# Mutating an antibody Fv against a lipoyl-binding domain

The starting design was an antibody Fv that sat across several strands and loops of its target, a lipoyl-binding domain-containing protein from Chloroflexota. All structures and binding effects described here were predicted by computation, not measured.

Target: MRVPVEMPRLGYDTEVGKIGNWTAKVGDTVTAGQPIGELETEKATVEFESPAAGTLVEIVHPAGAEVAVGTVIAFVEDGK

Starting design: VH: EVKLEESGGGLVQPGGSMKLSCAASGFEFGKVTMDWVRQSPEKGLEWVAEIQSKAFGYAIHYAESVKGRFTVSRDDSKSSVYLQMNSLRAEDTGIYYCSGISMHYWGQGTLVTVSA VL: QVVLTQSPGIMSASPGEKVTITCSASSSVSDFYWFQQKPGTSPKLWIYSASILASGVPARFRGSGSGTSYSLTISRMEAEDAATYYCQQKSSASITFGGGTKLEIK

Structure prediction before any mutation:
């Protein structure tokens, strides 16, 4: 099934995140907890991870996109 | 297949209360954000509430029009999301939909009528 | 709160005509959706991320736009495209919909 990757919360009061870079590509095999992209902050790059093992099948929001926490930003197909 | 099924709608007087349920299947319910959206002829589609997954601390957001009156909750062990509606008003009348995965999936809706 | 204004509210098109439905936002948004709804049914996600067609949506549909101005285009109207189309934005945990555009076949 397609497991959604949701925009993570960086801080306690943060409601929006910005994607700085995708480090995995559509078609890549990923493991649960594997870094698949990076969020942009003023001071540092913060990695976000795949929630499941499987294939990254869709990137919904490309690098540069700024979306609310909890928005689906990608899908991983876990084959289940 | 993904399936969302709302229940609990009906007729209620202004000032009354009602609790809606949505049963989900066909996806990993505990890993996704769920939403309630309502629809009326006067206002069209109107987002009501979201509740995020356990990984996101079950964070909750409400539309301003329902804040303080409605409470969204979820029970991941039952793959279900709920909407407790209190202090109902005529303008809350509408079809209430459960939706998930950034609104990629919608239930068939349950009708709520708030009328004297 | 971001207000979405759809135009037109209602329109008719003959088979084969190009159709354009617009949606203006009161402030800039970065996540944008279109939904199709036929009478007696739930809304269906039609376009997400402003321009990505949902599964099963015919290639004659296109979504475009950025900032405050978005559109849904049908290159050639077909009878099954008659429906109401709603735009939606998500920003800062706020979700709002447009008022809808009822598209009829002539």
């Amino acid at each position: 099934m397609r497991v959604p990757v949701e925009m993570p919360r960086l801080g306690y009061d943060t409601e929006v995140g910005k994607i700085g870079n995708w480090t995995a590509k559509v078609g890549d095999t990923v493991t649960a907890g594997q870094p698949i992209g990076e969020l942009e902050t003023e001071k540092a790059t913060v990695e976000f991870e795949s929630p499941a093992a499987g294939t990254l099948v869709e990137i919904v929001h490309p690098a540069g996109a700024e979306v609310a926490v909890g928005t689906v930003i990608a899908f991983v197909e876990d084959g289940k | 297949e993904v399936k969302l099924e709302e229940s609990g709608g009906g007729l209620v007087q202004p000032g009354g209360s009602m609790k809606l349920s949505c049963a989900a299947s066909g996806f990993e319910f505990g890993k996704v954000t769920m939403d309630w959206v309502r629809q009326s002829p006067e206002k069209g589609l109107e987002w009501v509430a979201e509740i995020q997954s356990k990984a996101f601390g079950y964070a909750i957001h409400y539309a301003e029009s329902v804040k303080g009156r409605f409470t969204v909750s979820r029970d991941d062990s039952k793959s279900s999301v709920y909407l407790q509606m209190n202090s109902l008003r005529a303008e809350d009348t509408g079809i209430y939909y459960c939706s998930g995965i950034s609104m990629h999936y919608w239930g068939q809706g349950t009708l709520v009528t708030v009328s004297a | 709160q971001v207000v979405l204004t759809q135009s037109p509210g209602i329109m008719s098109a003959s088979p084969g005509e190009k159709v354009t439905i617009t949606c203006s936002a009161s402030s800039s948004v970065s996540d944008f959706y279109w939904f199709q709804q036929k009478p007696g049914t739930s809304p269906k996600l039609w376009i997400y991320s402003a321009s990505i067609l949902a599964s099963g949506v015919p290639a004659r549909f296109r979504g475009s736009g950025s900032g405050t101005s978005y559109s849904l285009t049908i290159s050639r109207m077909e009878a099954e495209d008659a429906a109401t189309y709603y735009c939606q934005q998500k920003s800062s945990a706020s979700i709002t919909f447009g008022g809808g555009t009822k598209l009829e076949i002539k």

Numbering runs sequentially along each chain, without an antibody numbering scheme. The heavy chain covered target Met1, Pro4, Glu6, Phe75 and the stretch from Val69 to Val72. The light chain lay against target Glu58, Val60, His61, Glu66 and Ala68. Each variant added one mutation to the running best and was compared with it.

## 1. Heavy-chain isoleucine 101 to proline

This mutation was predicted to be deleterious. In CDR-H3, Ile101 had packed against target Pro4 and Phe75, whereas the variant could not be placed reliably. Proline has less reach and restricts the backbone, so it may have suited this hydrophobic patch poorly.

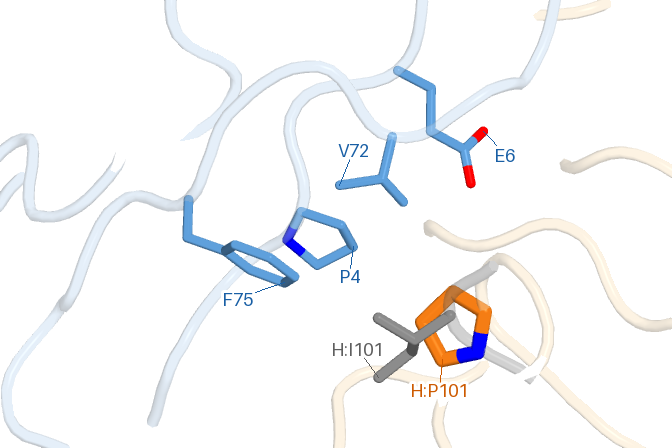
Heavy-chain isoleucine 101 (gray) to proline (orange), overlaid on the earlier pose, with target Pro4 and Phe75 (blue). Each close-up shows one of several predicted models, with close polar atoms joined by dashes; some don't hold up in repeat predictions, and the text doesn't count them.

## 2. Heavy-chain serine 53 to asparagine

Predicted binding was greatly improved, and the variant became the running best. Ser53, in CDR-H2, had no consistent target contact, and asparagine only grazed target Glu6. Elsewhere, heavy-chain Gln52 gained a hydrogen bond to target Arg9, while light-chain Ser30 lost its bond to the target Glu66 backbone. Such modest changes do not fully explain the gain.

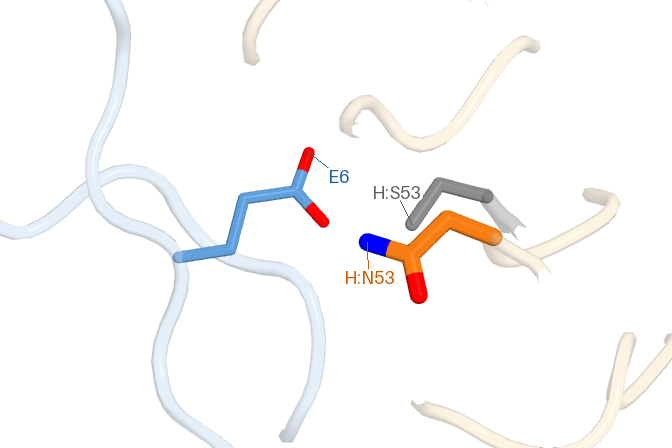
Heavy-chain serine 53 to asparagine, with target Glu6.

## 3. Heavy-chain threonine 33 to lysine

The variant was much less likely to bind, by the model, and was discarded. Thr33, in CDR-H1, had hydrogen-bonded to target Glu6 through both backbone and side chain; with lysine, no dependable pose emerged. Although its charge complements glutamate, lysine was probably too long for this close contact.

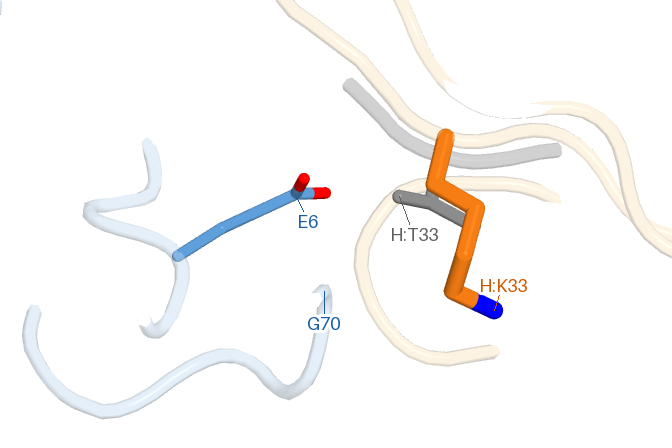
Heavy-chain serine-sized neighbors aside, threonine 33 to lysine is overlaid on the earlier pose, with target Glu6 and Gly70.

## 4. Heavy-chain serine 102 to glycine

Predicted binding improved, and this mutation was carried forward. Ser102 had packed on target Val72 and hydrogen-bonded to its backbone. Glycine kept only a faint contact there, while heavy-chain Val2 gained packing on target Met1. Removing the side chain may have let CDR-H3 settle more comfortably, outweighing the lost bond.

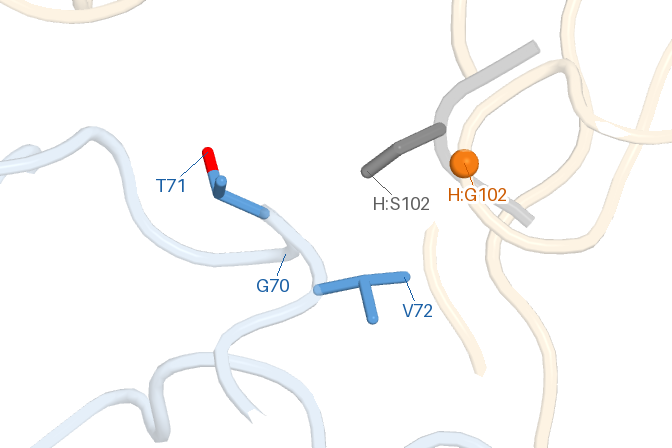
Heavy-chain serine 102 to glycine, with target Gly70, Thr71 and Val72.

## 5. Light-chain tyrosine 48 to tryptophan

The model rated this mutation strongly deleterious. Framework residue Tyr48 had hydrogen-bonded to target Glu58 and packed against Glu58 and Val60, but the variant's placement was uncertain. Tryptophan is bulkier and lacks the hydroxyl, so it probably could not combine those roles.

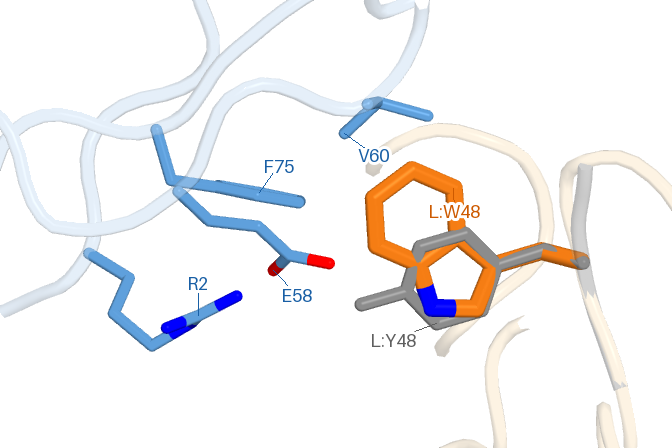
Light-chain tyrosine 48 to tryptophan, overlaid on the earlier pose, with target Glu58 and Val60.

## 6. Heavy-chain histidine 104 to methionine

Predicted binding was reduced, so histidine stayed. Both side chains packed on target Phe75, but with methionine, heavy-chain Ile101 lost its own contact with that ring. The flat histidine may have organized the CDR-H3 packing better than a flexible chain could.

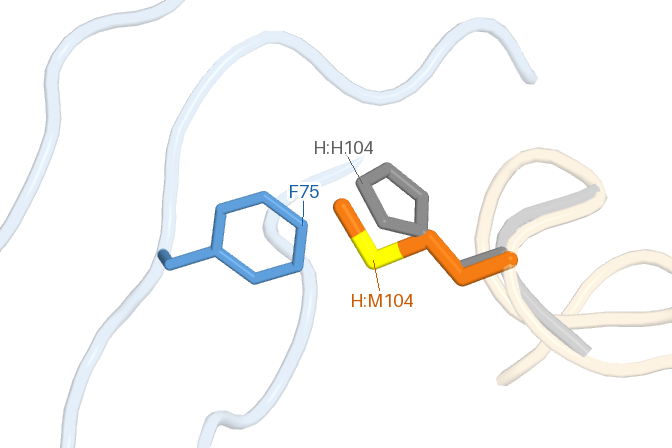
Heavy-chain histidine 104 to methionine, with target Phe75.

## 7. Light-chain serine 30 to aspartate

This mutation was predicted to be neutral and was not kept. In the running best, Ser30 of CDR-L1 again had a hydrogen bond to the target Glu66 backbone. Aspartate merely brushed target Val16, Glu66 and Val67, suggesting that this intermittent bond contributed little.

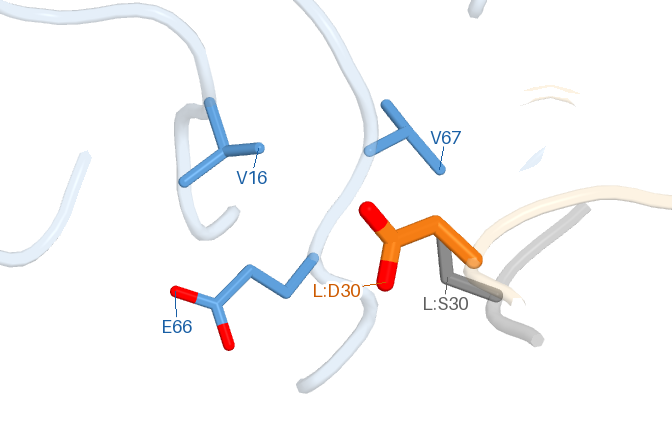
Light-chain serine 30 to aspartate, with target Val16, Glu66 and Val67.

## 8. Heavy-chain threonine 33 to arginine

Predicted binding fell sharply. In place of threonine's hydrogen bonding to target Glu6, arginine left the complex without a reliable pose. As with lysine, a compact polar fit seemed to matter more than an opposite charge, and threonine was retained.

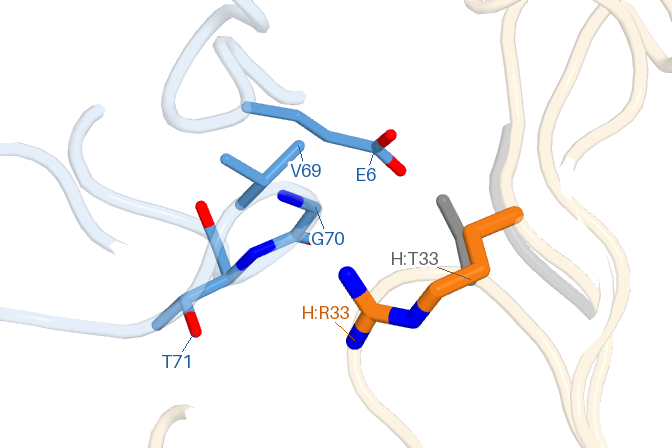
Heavy-chain threonine 33 to arginine, overlaid on the earlier pose, with target Glu6, Val69 and Gly70.

## 9. Heavy-chain phenylalanine 27 to tryptophan

By the model, this variant was less likely to bind. Phe27, in CDR-H1, had packed on target Met1. Tryptophan made only marginal contact, and heavy-chain Val2 also lost its packing there. The larger ring may have disturbed the hydrophobic cluster around the methionine.

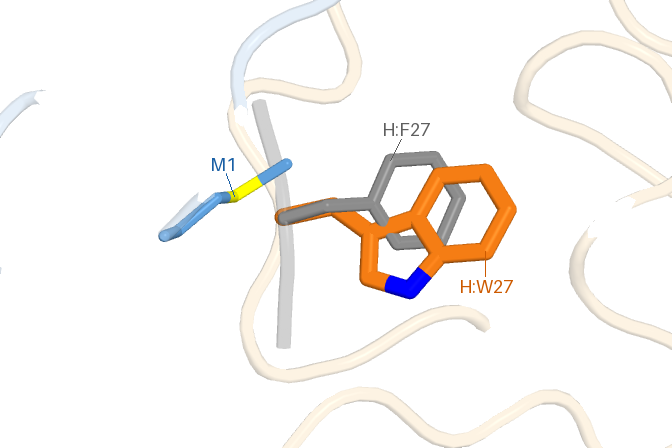
Heavy-chain phenylalanine 27 to tryptophan, with target Met1.

## 10. Light-chain serine 49 to proline

A large reduction in predicted binding followed. Ser49, in CDR-L2, had hydrogen-bonded to the backbone of target Val60, and the variant had no trustworthy placement. Proline cannot donate a hydrogen bond and may also have distorted the loop.

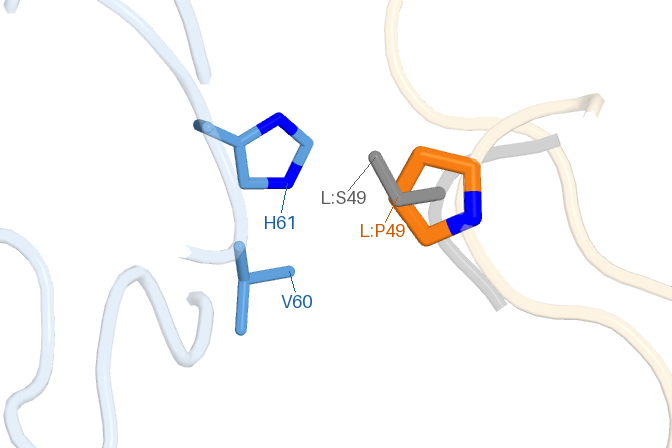
Light-chain serine 49 to proline, overlaid on the earlier pose, with target Val60 and His61.

## 11. Light-chain lysine 90 to tyrosine

The mutation was predicted to be highly deleterious. Lys90, in CDR-L3, had packed against target Ala68, whereas tyrosine gave no well-defined complex. A slender, flexible side chain may have fitted where a rigid ring could not.

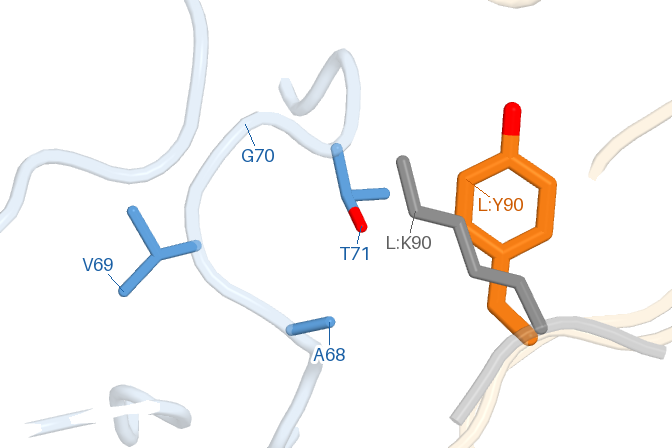
Light-chain lysine 90 to tyrosine, overlaid on the earlier pose, with target Ala68 and Val69.

## 12. Heavy-chain phenylalanine 56 to tryptophan

This mutation was predicted to be beneficial and joined the running best. Phe56, in CDR-H2, had packed on target Glu6, Met7, Pro8, Val69 and Gly70. Tryptophan gave up Met7 and Gly70 but added packing on Arg9, a hydrogen bond to Glu6 and a backbone hydrogen bond to Arg9. Heavy-chain Gln52 also gained packing on target Val69. An aromatic ring with an NH donor apparently suited this partly hydrophobic, partly charged surface.

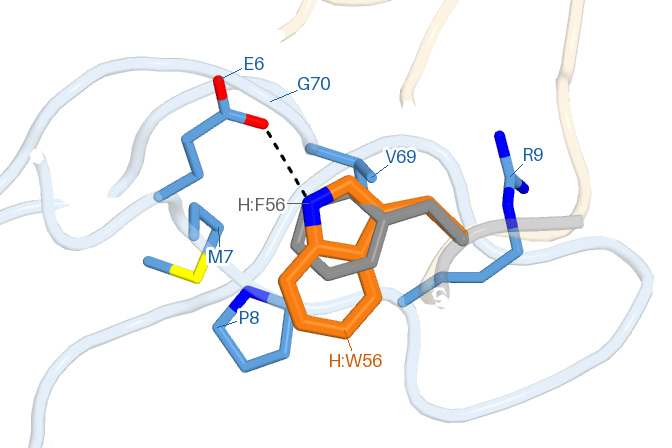
Heavy-chain phenylalanine 56 to tryptophan, with target Glu6, Pro8, Arg9 and Val69.

## 13. Heavy-chain phenylalanine 27 to isoleucine

The variant was far less likely to bind, by the model. Phenylalanine had rested on target Met1, but isoleucine left the pose unresolved. With both a larger ring and a branched aliphatic side chain disfavored, the position seemed to depend on shape as well as hydrophobicity.

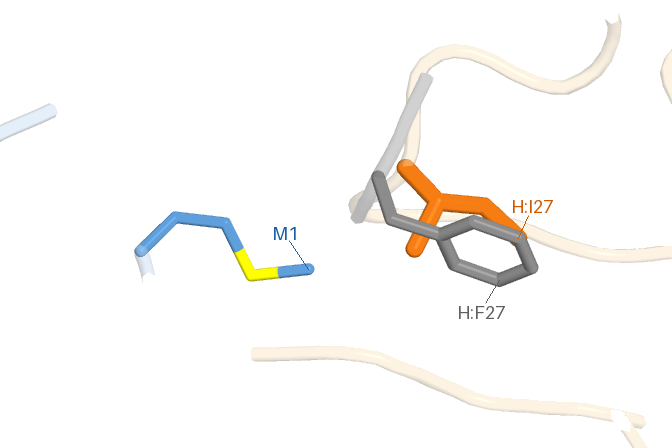
Heavy-chain phenylalanine 27 to isoleucine, overlaid on the earlier pose, with target Met1.

## 14. Heavy-chain isoleucine 101 to proline

Repeated on the current running best, this mutation greatly reduced predicted binding. Proline kept isoleucine's contact with target Pro4 but lost Phe75. Heavy-chain Gln52 stopped packing on target Val69. At target Glu6, heavy-chain Trp56 lost its packing and heavy-chain Asn53 lost a hydrogen bond it had by then formed. The disturbance thus appeared to spread from CDR-H3 to CDR-H2.

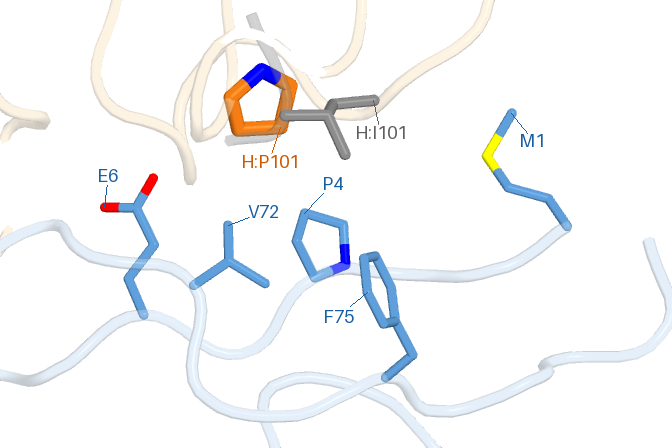
Heavy-chain isoleucine 101 to proline, with target Pro4, Glu6 and Phe75.

## 15. Heavy-chain glycine 102 to serine

This reversion was predicted to be strongly deleterious. Glycine had only skimmed target Val72, yet restoring serine left no reliable pose. Together with variant 4, this suggested that glycine's value lay in its small size or backbone freedom.

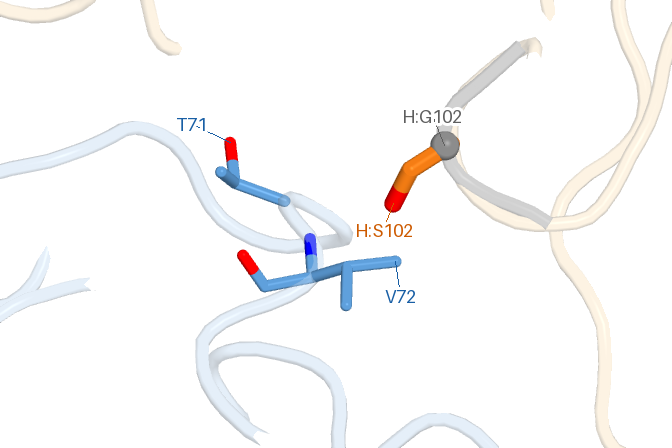
Heavy-chain glycine 102 to serine, overlaid on the earlier pose, with target Thr71 and Val72.

## 16. Light-chain isoleucine 52 to lysine

Predicted binding was much reduced. Like Ile52 in CDR-L2, lysine packed on target Val60, and it added a salt bridge to target Glu58, while heavy-chain Gln52 lost its packing on target Val69. These contacts do not readily explain so large a drop, though lysine may have been a poorer hydrophobic partner for the valine.

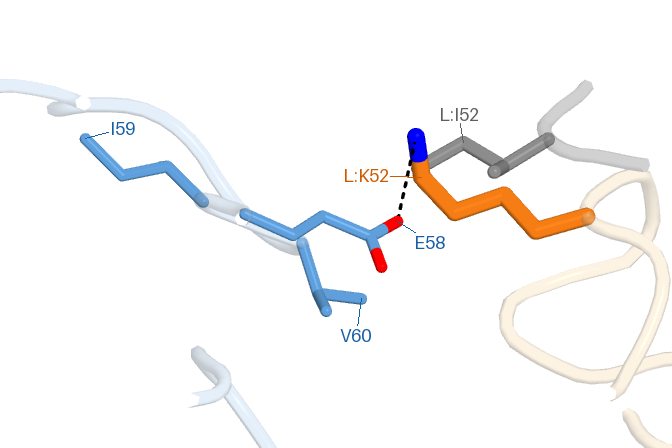
Light-chain isoleucine 52 to lysine, with target Glu58 and Val60.

## The final design

The overall best was variant 12, which carried the heavy-chain mutations serine 53 to asparagine, serine 102 to glycine and phenylalanine 56 to tryptophan. Its interface was modelled with confidence, and it was much more likely to bind than the starting design, by the model.

Final design: VH: EVKLEESGGGLVQPGGSMKLSCAASGFEFGKVTMDWVRQSPEKGLEWVAEIQNKAWGYAIHYAESVKGRFTVSRDDSKSSVYLQMNSLRAEDTGIYYCSGIGMHYWGQGTLVTVSA VL: QVVLTQSPGIMSASPGEKVTITCSASSSVSDFYWFQQKPGTSPKLWIYSASILASGVPARFRGSGSGTSYSLTISRMEAEDAATYYCQQKSSASITFGGGTKLEIK

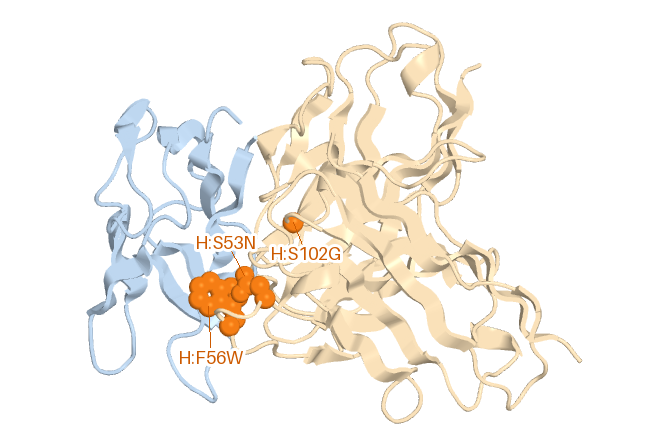
The final complex, with the target pale blue, the binder pale orange and the mutated side chains as orange spheres.

## What the target wants from a binder

The predictions favored neutral hydrogen-bonding partners around target Glu6 and Arg9: heavy-chain Thr33, Gln52 and Asn53, together with the broad ring of Trp56. They also favored well-fitted packing, with heavy-chain Phe27 on target Met1, heavy-chain Ile101 on target Pro4 and Phe75, and heavy-chain His104 sharing that ring. Glycine was preferred at heavy-chain 102.

On the light chain, the preferred partners for target Glu58 and Val60 were a ring bearing a hydroxyl (Tyr48), a small hydrogen-bond donor (Ser49) and a hydrophobic side chain (Ile52). Flexible light-chain Lys90 suited target Ala68, while light-chain position 30 tolerated aspartate.

The predictions argued against long positive side chains at heavy-chain 33 and light-chain 52, despite the nearby target glutamates. They also disfavored proline at heavy-chain 101 and light-chain 49, and added bulk at heavy-chain 27 and light-chain 48 and 90.